Student: The target is the transcription regulator PadR N-terminal domain-containing protein.

Target sequence: MNGKISSDLLRGHTDTIVLKILMDGDSYGYEIYKKIIEKSEGVYELKEATLYSSFRRLEKDGNIISYWGDETLGGRRKYYKITPLGEDVYNLNKHDWEFAKKIIDKLL

Starting nanobody, numbered sequentially along the chain: EVQLVESGGGVVQPGGSLRLSCVASRIITLSEYIAWYRQTPGNQRDWLATISIAGKATYADSVKGRFTVSRDNAKNTVYLQMNSLRPEDTALYYCRDLLKDYWGQGTLVTVSS

This is the structural model for those sequences.
């Protein structure tokens, strides 16, 4: 028995996961990374590069914006904030996932 | 039915070490992901670490560098080595088979002077 989550199974969901986290509040890249690890209890194997590619794509598409936070030890942090468009994309993607899951469950 | 048993808890001074064990019944094989959690009174269980069947470990920031999870598949056992213990590590410690959603009953760790 394996129970592994393959990269193929995860493909296409990183953007939606990032949007979900940002619906709960503005956050910065490494904090988002840590939240994903903790919420998945260490099972969701996410490369940092994949996550940062997601940030670039989401920002390019207008789903999130970024801004520099206050200076702290080690310099300023780049924060991300979900936009109203990003909230709409999240809701659509979540509903599409729930539909796809129902269909795949029937085929398996 | 109780399929996992934690052991190794006890009382230890700050800065000390303990090694916890999580053993599955002989009729149950531990699955791909086994995780450790801890719980203080009045709080929900906090995830600490997960280890895969291949031995890859992932840790929560709160314990990274102090705790090490390891796994002996032949003995159907997972270990949690806890070093540099602090009073805030005092808790009931649980293991869990994430795929099968089996929990142990917990083992108490108390870190006090």
């Amino acid at each position: 028995m394996n129970g592994k989550i393959s990269s193929d199974l995860l493909r296409g969901h990183t953007d939606t996961i990032v949007l979900k986290i940002l619906m709960d509040g503005d956050s910065y890249g490494y904090e988002i990374y840590k939240k994903i690890i903790e919420k998945s209890e260490g099972v969701y194997e996410l490369k940092e590069a994949t996550l940062y590619s997601s940030f670039r794509r989401l920002e390019k598409d207008g789903n999130i914006i970024s801004y520099w936070g206050d200076e702290t030890l080690g310099g300023r942090r780049k924060y991300y904030k979900i936009t109203p468009l990003g909230e709409d994309v999240y809701n659509l993607n979540k509903h599409d996932w729930e539909f796809a899951k129902k269909i795949i469950d029937k085929l398996l | 039915e109780v399929q996992l048993v934690e052991s190794g808890g006890g009382v230890v001074q700050p800065g000390g070490s303990l090694r916890l064990s999580c053993v599955a019944s002989r009729i149950i094989t531990l699955s791909e992901y086994i995780a450790w959690y801890r719980q203080t009174p009045g709080n929900q269980r906090d995830w600490l670490a997960t280890i895969s069947i291949a031995g890859k470990a992932t840790y929560a920031d709160s314990v990274k560098g102090r705790f090490t999870v390891s796994r002996d598949n032949a003995k159907n056992t997972v270990y949690l080595q806890m070093n540099s213990l602090r009073p805030e590590d005092t808790a009931l410690y649980y293991c869990r088979d994430l795929l099968k959603d089996y929990w142990g009953q917990g083992t108490l760790v108390t870190v006090s002077s």

Tutor: Every structure and outcome here is a computed prediction, not an experimental measurement.

Student: Does the candidate with binder mutations Thr50 to Ser and Arg96 to Tyr bind more tightly than the starting design?

Tutor: No, it is predicted to bind less tightly. In the starting design, Thr50 hydrogen bonds to the backbone of target Glu41, and Arg96 in CDR3 forms a salt bridge with its side chain. Tyrosine gives up that positive charge, a plausible cost, but the candidate has no reliable pose to confirm this.

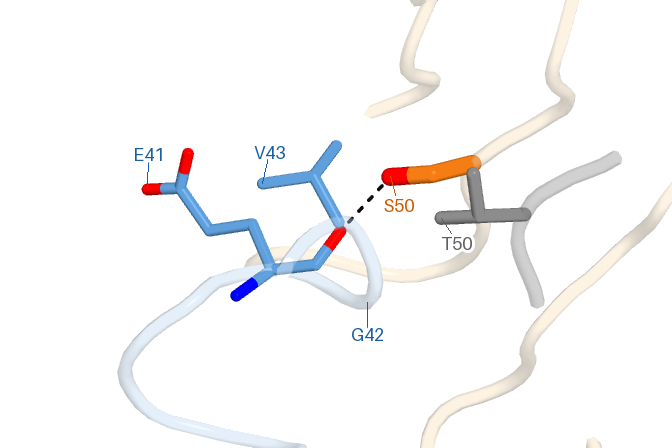
Thr50 to Ser near target Glu41, Gly42 and Val43, with the old side chain gray, the new one orange and target residues blue. The close-ups each come from a single predicted structure, whose polar contacts are dashed; the text counts only contacts that most of the models share.

Student: Should I expect Tyr33 to Arg with Thr58 to Asn to leave binding intact, or change it?

Tutor: Expect a change for the worse. Tyr33 in CDR1 rests against target Val43, and Thr58 in CDR2 against target Gly42. More polar replacements may suit these nonpolar contacts poorly, though their placement is uncertain.

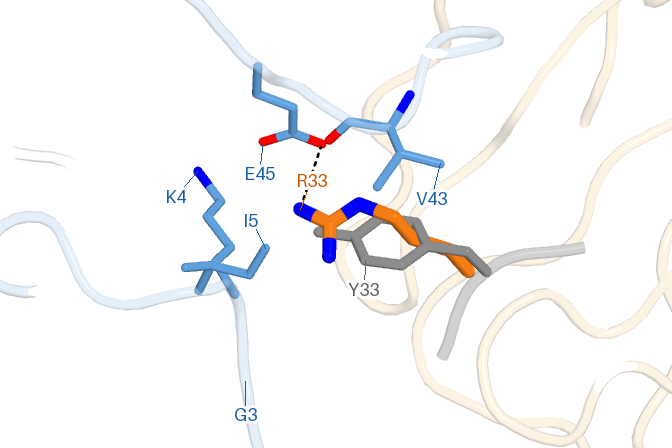
Tyr33 to Arg near target Val43 and Glu45.

Student: Estimate whether Tyr33 to Trp with Arg96 to Trp improves, impairs or maintains binding.

Tutor: It likely impairs binding, and no dependable pose is predicted. Tryptophan keeps position 33 aromatic but may be too bulky beside target Val43, while at 96 it cannot replace the salt bridge to target Glu41.

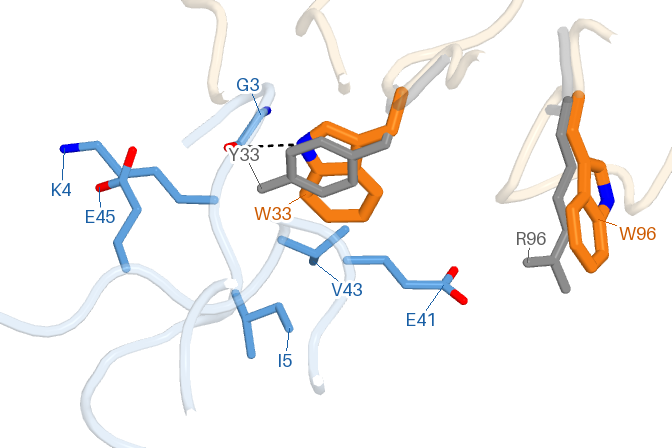
Tyr33 to Trp and Arg96 to Trp near target Glu41, Val43 and Glu45.

Student: What is the impact of Tyr33 to Trp, Arg96 to Thr and Leu99 to Val on binding strength?

Tutor: Predicted strength decreases, so the starting design stays. The charge facing target Glu41 is again removed, and valine shortens a CDR3 side chain that lies against target Met1 and Gly3. The new contacts are unclear, and the three effects cannot be separated.

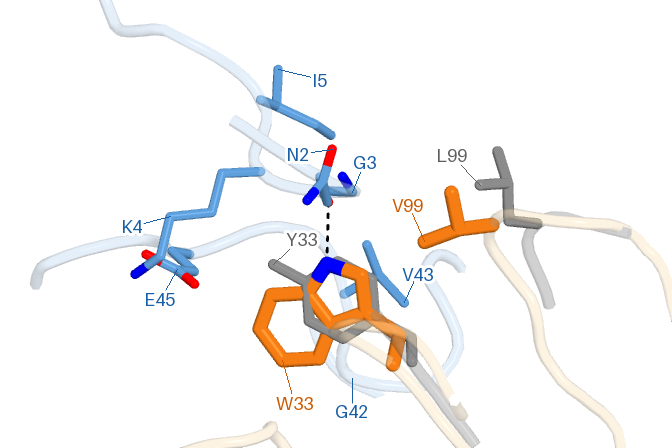
Tyr33 to Trp and Leu99 to Val near target Gly3, Val43 and Glu45.

Student: Do Glu32 to Tyr, Ala54 to Gly and Leu99 to Tyr compromise binding?

Tutor: No, they are a predicted improvement, and this becomes the best design so far. In CDR1, Glu32 touches target Asn2 and Lys4, whereas Tyr32 lies against Met1, Gly3 and Lys4 and makes a backbone-to-backbone hydrogen bond with Asn2. Tyr99 covers target Asn2 and Gly3, and binder Ile53 now meets Met1. Broad rings probably give the target's N-terminal loop more surface to settle on. Position 54 has no steady contact either way.

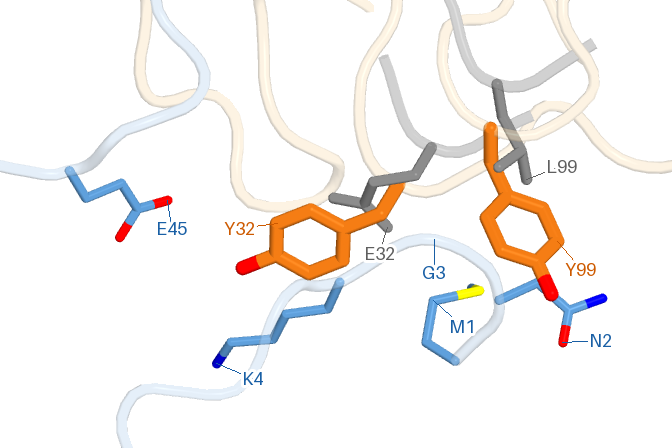
Glu32 to Tyr and Leu99 to Tyr near target Met1 through Lys4.

Student: Do Tyr32 to Glu, Tyr99 to Leu and Lys100 to Asn give the target a stronger partner?

Tutor: No, a weaker one, by prediction. Glu32 touches only target Asn2, without the backbone bond, and Leu99 just grazes Gly3. Binder Tyr33 also loses a hydrogen bond to target Glu45, and Ile53 leaves Met1. Position 100 makes no lasting contact before or after, so the missing rings are the likelier cause.

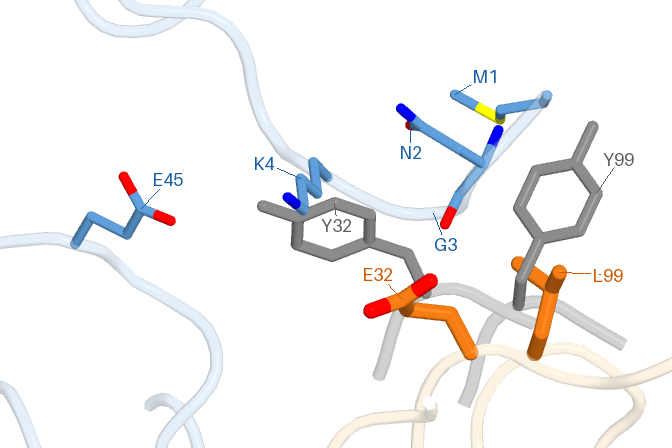
Tyr32 to Glu and Tyr99 to Leu near target Met1 through Lys4 and Glu45.

Student: Does the candidate with Thr50 to Ser and Leu98 to Val bind more tightly than the best design so far?

Tutor: No, it is modelled as binding far less tightly. Leu98 in CDR3 only brushes target Glu41 and Val43, and valine is shorter still. Serine keeps Thr50's hydroxyl but lacks the methyl that may orient it toward the Glu41 backbone. Without a trustworthy pose, both explanations are tentative.

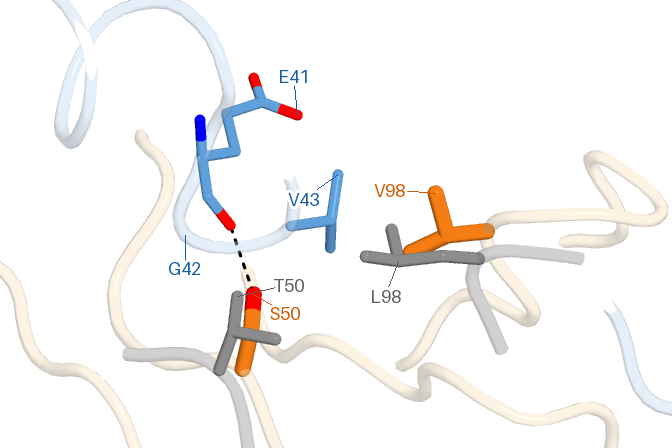
Thr50 to Ser and Leu98 to Val near target Glu41, Gly42 and Val43.

Student: Should I expect just Tyr32 to Glu and Tyr99 to Leu to leave binding intact, or change it?

Tutor: Expect it to worsen. The tyrosines' contacts with the target's N-terminal loop give way to an uncertain pose. Since binder Gly54 and Lys100 are untouched, this isolates the value of the tyrosine pair, though not of either ring alone.

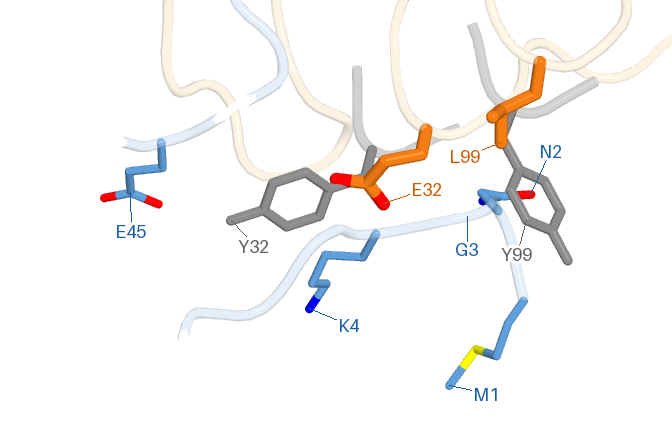
Tyr32 to Glu and Tyr99 to Leu beside target Asn2, Gly3 and Lys4.

Student: Estimate whether Ser31 to Arg, Tyr33 to Gly and Tyr99 to Asn improve, impair or maintain binding.

Tutor: They likely impair it severely, and the prediction finds no convincing pose. Ser31 hardly reaches target Asn2, but Tyr33 engages Val43 and Glu45, and Tyr99 covers Asn2 and Gly3. Removing both rings probably strips away much of the packing surface.

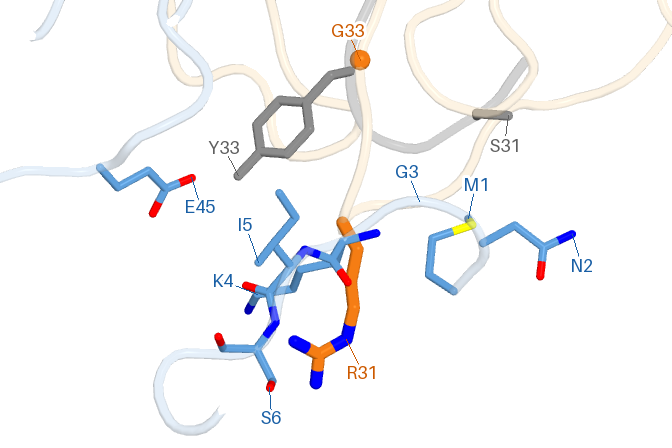
Ser31 to Arg and Tyr33 to Gly, laid onto the earlier design's pose, near target Asn2, Gly3 and Glu45.

Student: Identify the impact of Tyr59 to Ser and Leu98 to Gly on binding strength.

Tutor: Computed strength decreases sharply. Tyr59 only skims target Lys34, as Leu98 does Glu41 and Val43, so these contacts don't explain so large a drop. The new arrangement is unresolved, and the smaller residues might leave the binder's own loops less well supported.

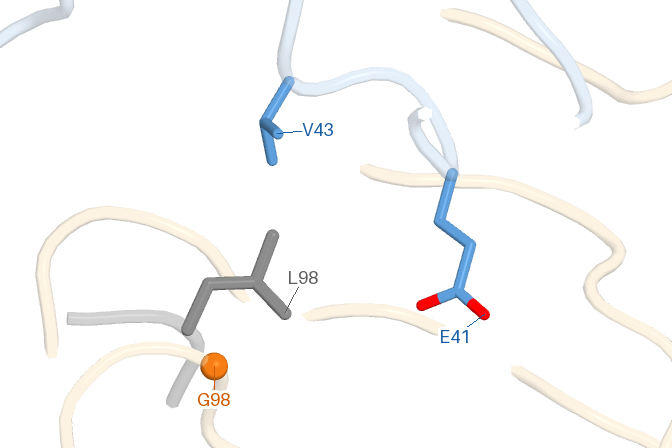
Leu98 to Gly near target Glu41 and Val43.

Student: Do Leu98 to Tyr and Lys100 to Asn compromise binding relative to the best design so far?

Tutor: No, predicted binding improves, and both mutations carry forward. Where leucine scarcely reaches, Tyr98 presses against target Glu41 and Val43 and hydrogen bonds to Glu41. A longer side chain tipped with a donor seems to suit this acidic spot, even though binder Trp47 loses contact with target Gly42. Asn100, like the lysine, has no steady partner, but its contribution isn't isolated.

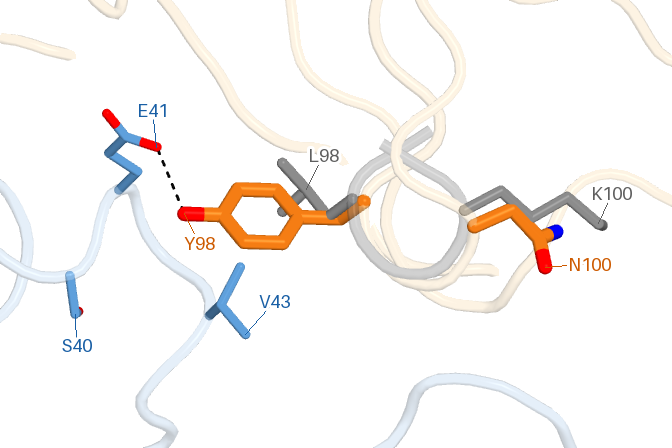
Leu98 to Tyr and Lys100 to Asn, with target Ser40, Glu41 and Val43.

Student: Could you check whether Ser31 to Asn, Thr50 to Ile and Ile53 to Arg give the target a stronger partner?

Tutor: The prediction is a far weaker one, with no credible pose. Ser31 and Ile53 make only glancing contact with target Asn2 and Met1, respectively. Thr50, however, sits against target Gly42 and bonds to the Glu41 backbone. Isoleucine is larger and has no hydroxyl, making it a reasonable suspect among the three.

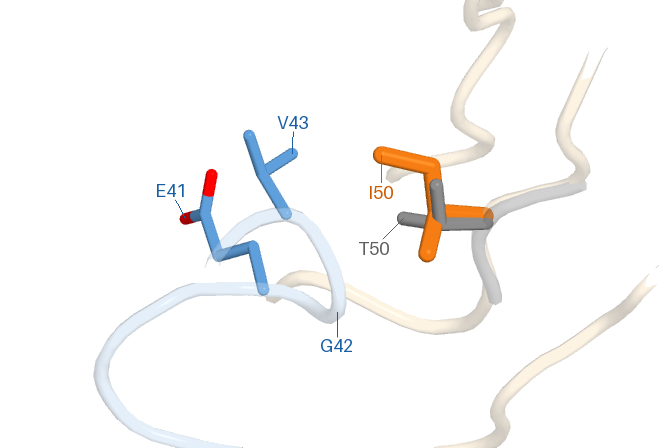
Thr50 to Ile, laid onto the earlier design's pose, near target Glu41, Gly42 and Val43.

Student: Does the candidate with Tyr98 to Pro and Tyr99 to Arg bind more tightly?

Tutor: No, it is predicted to bind far less tightly. It gives up the ring facing target Glu41 and Val43 and the ring facing Asn2 and Gly3. Proline may also distort CDR3, although neither new residue can be placed with confidence.

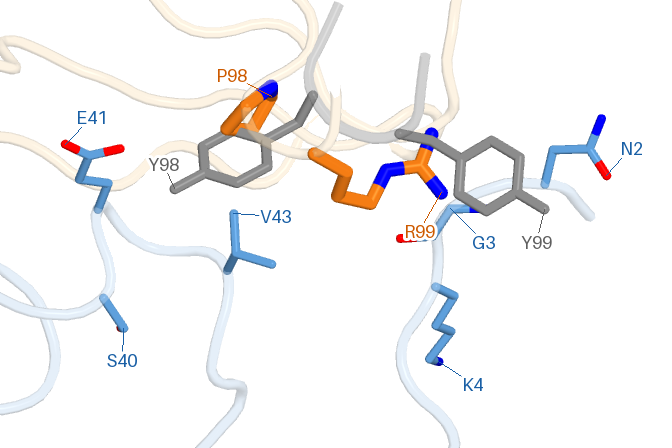
Tyr98 to Pro and Tyr99 to Arg, laid onto the earlier design's pose, near target Asn2, Gly3, Glu41 and Val43.

Student: Should I expect Tyr33 to Phe and Ser52 to Asn to leave binding intact, or change it?

Tutor: Expect a change for the better, making this the best design so far. Phe33 stays against target Val43 and Glu45 but gives up tyrosine's Gly3 contact and its hydrogen bond to Glu45. Asn52 in CDR2 now bonds to Glu45, where serine has no steady contact, and binder Tyr32 also touches and bonds to it. The carboxylate's new partners apparently more than make up for the lost hydroxyl.

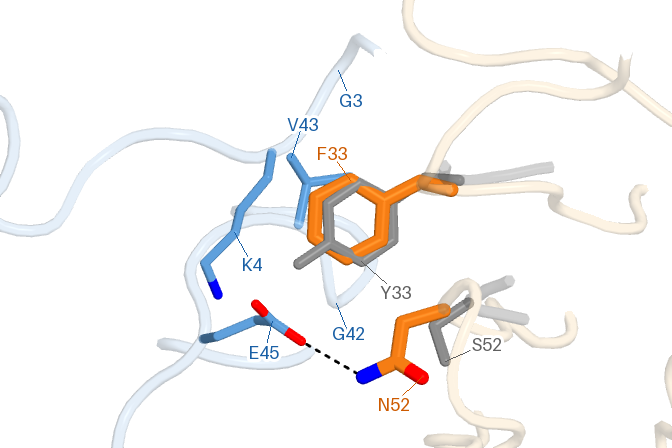
Tyr33 to Phe and Ser52 to Asn near target Val43 and Glu45.

Student: Estimate whether Tyr32 to Glu, Phe33 to Tyr and Tyr98 to Leu improve, impair or maintain binding.

Tutor: They likely impair it greatly, according to the prediction. Glu32 keeps the backbone bond to target Asn2 but loses the hydrogen bonds to Lys4 and Glu45, and its negative charge probably repels nearby Glu45. Leu98 loses the bond to target Glu41 and most of the packing there. Tyr33 regains its Glu45 bond, which evidently doesn't compensate.

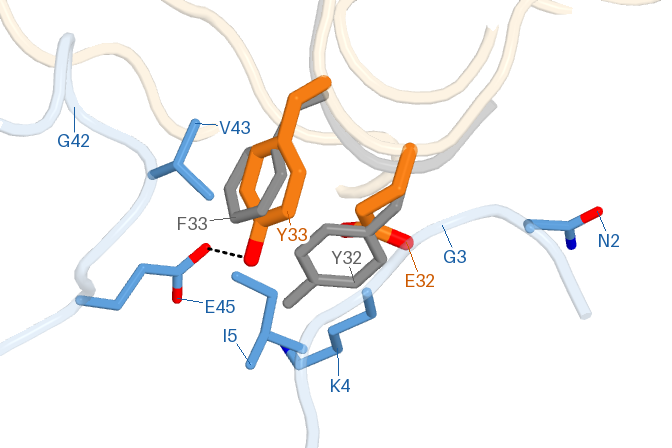
Tyr32 to Glu and Phe33 to Tyr near target Asn2, Lys4, Val43 and Glu45.

Student: What impact do Ser31 to Thr, Ile53 to Arg and Thr58 to Val have on binding strength?

Tutor: Modelled strength increases, and all three are kept. Faint contacts become firmer: Thr31 against target Asn2, Arg53 against target Met1, and Val58 against Ile37 in a target helix. Valine swaps a hydroxyl for a methyl, which should suit that hydrophobic neighbour. Binder Tyr32 loses its hydrogen bond to target Lys4, but the combined packing seems to outweigh this.

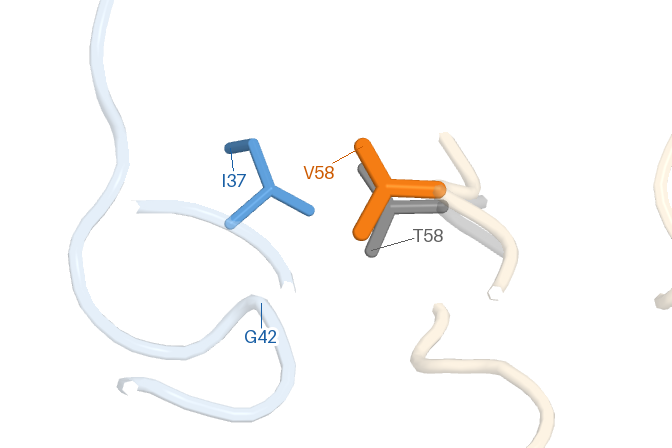
Thr58 to Val near target Ile37 and Gly42.

Student: Do Phe33 to Gln and Arg53 to Asn compromise binding?

Tutor: Yes, they badly compromise predicted binding. Gln33 still touches target Val43 and adds hydrogen bonds to its backbone and to Glu45. Yet Asn53 no longer holds target Met1, binder Thr31 loses Asn2, and binder Tyr32 loses both Met1 and the backbone bond to Asn2. The new bonds seem a poor trade for a looser grip on the N-terminal loop.

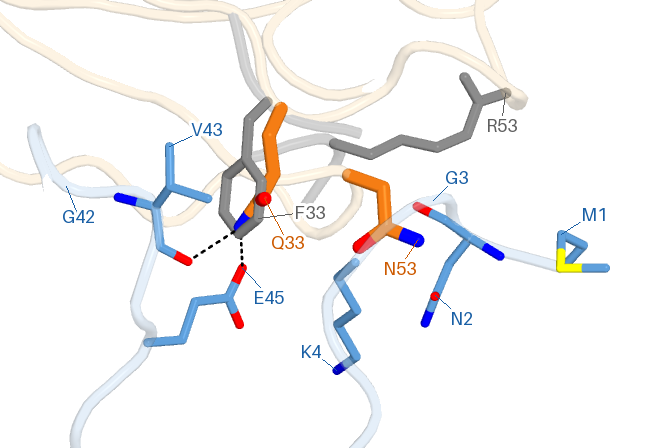
Phe33 to Gln and Arg53 to Asn near target Met1, Asn2, Val43 and Glu45.

Student: Which design is best overall?

Tutor: The one that adds Thr31, Arg53 and Val58 to the earlier Tyr32, Phe33, Asn52, Gly54, Tyr98, Tyr99 and Asn100. It is predicted to bind far better than the starting design, with a confidently modelled interface.

Final sequence: EVQLVESGGGVVQPGGSLRLSCVASRIITLTYFIAWYRQTPGNQRDWLATINRGGKAVYADSVKGRFTVSRDNAKNTVYLQMNSLRPEDTALYYCRDYYNDYWGQGTLVTVSS

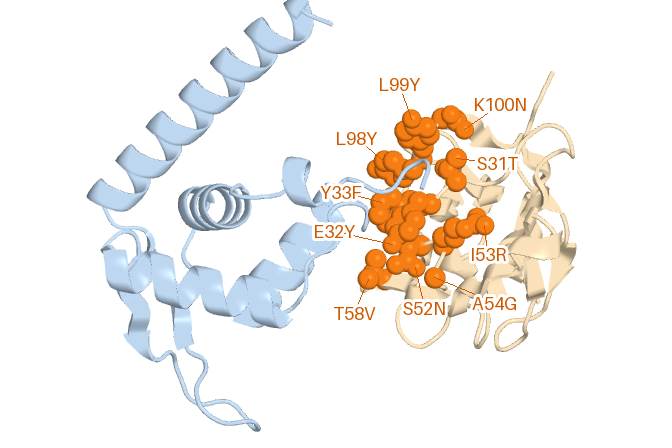
The whole final complex, with the target pale blue, the binder pale orange and side chains that differ from the start as orange spheres.

Student: What does this target want from a binder?

Tutor: The predictions favor surrounding target Glu41 with hydrogen bond donors and a positive charge. Binder Tyr37 and Tyr98 bond to it, Trp47 and Thr50 hold its backbone, and Arg96 supplies the salt bridge.

Along the target's N-terminal loop, they favor tyrosines at binder positions 32 and 99, flanked by Thr31 and Arg53. Target Val43 is best served by Phe33, with Tyr32 and Asn52 satisfying neighbouring Glu45. On the helical part of the site, binder Val58 meets Ile37, Asp61 pairs with Lys34 despite sitting near acidic Glu38, and Lys64 bonds to Tyr30, though no candidate tests positions 61 or 64.

The predictions disfavor glutamate at binder position 32, tryptophan or nonaromatic residues at 33, replacing Thr50 or Arg96, and losing the rings at 98 and 99. Because every candidate combines mutations, these preferences are firmer for the groups than for any single residue.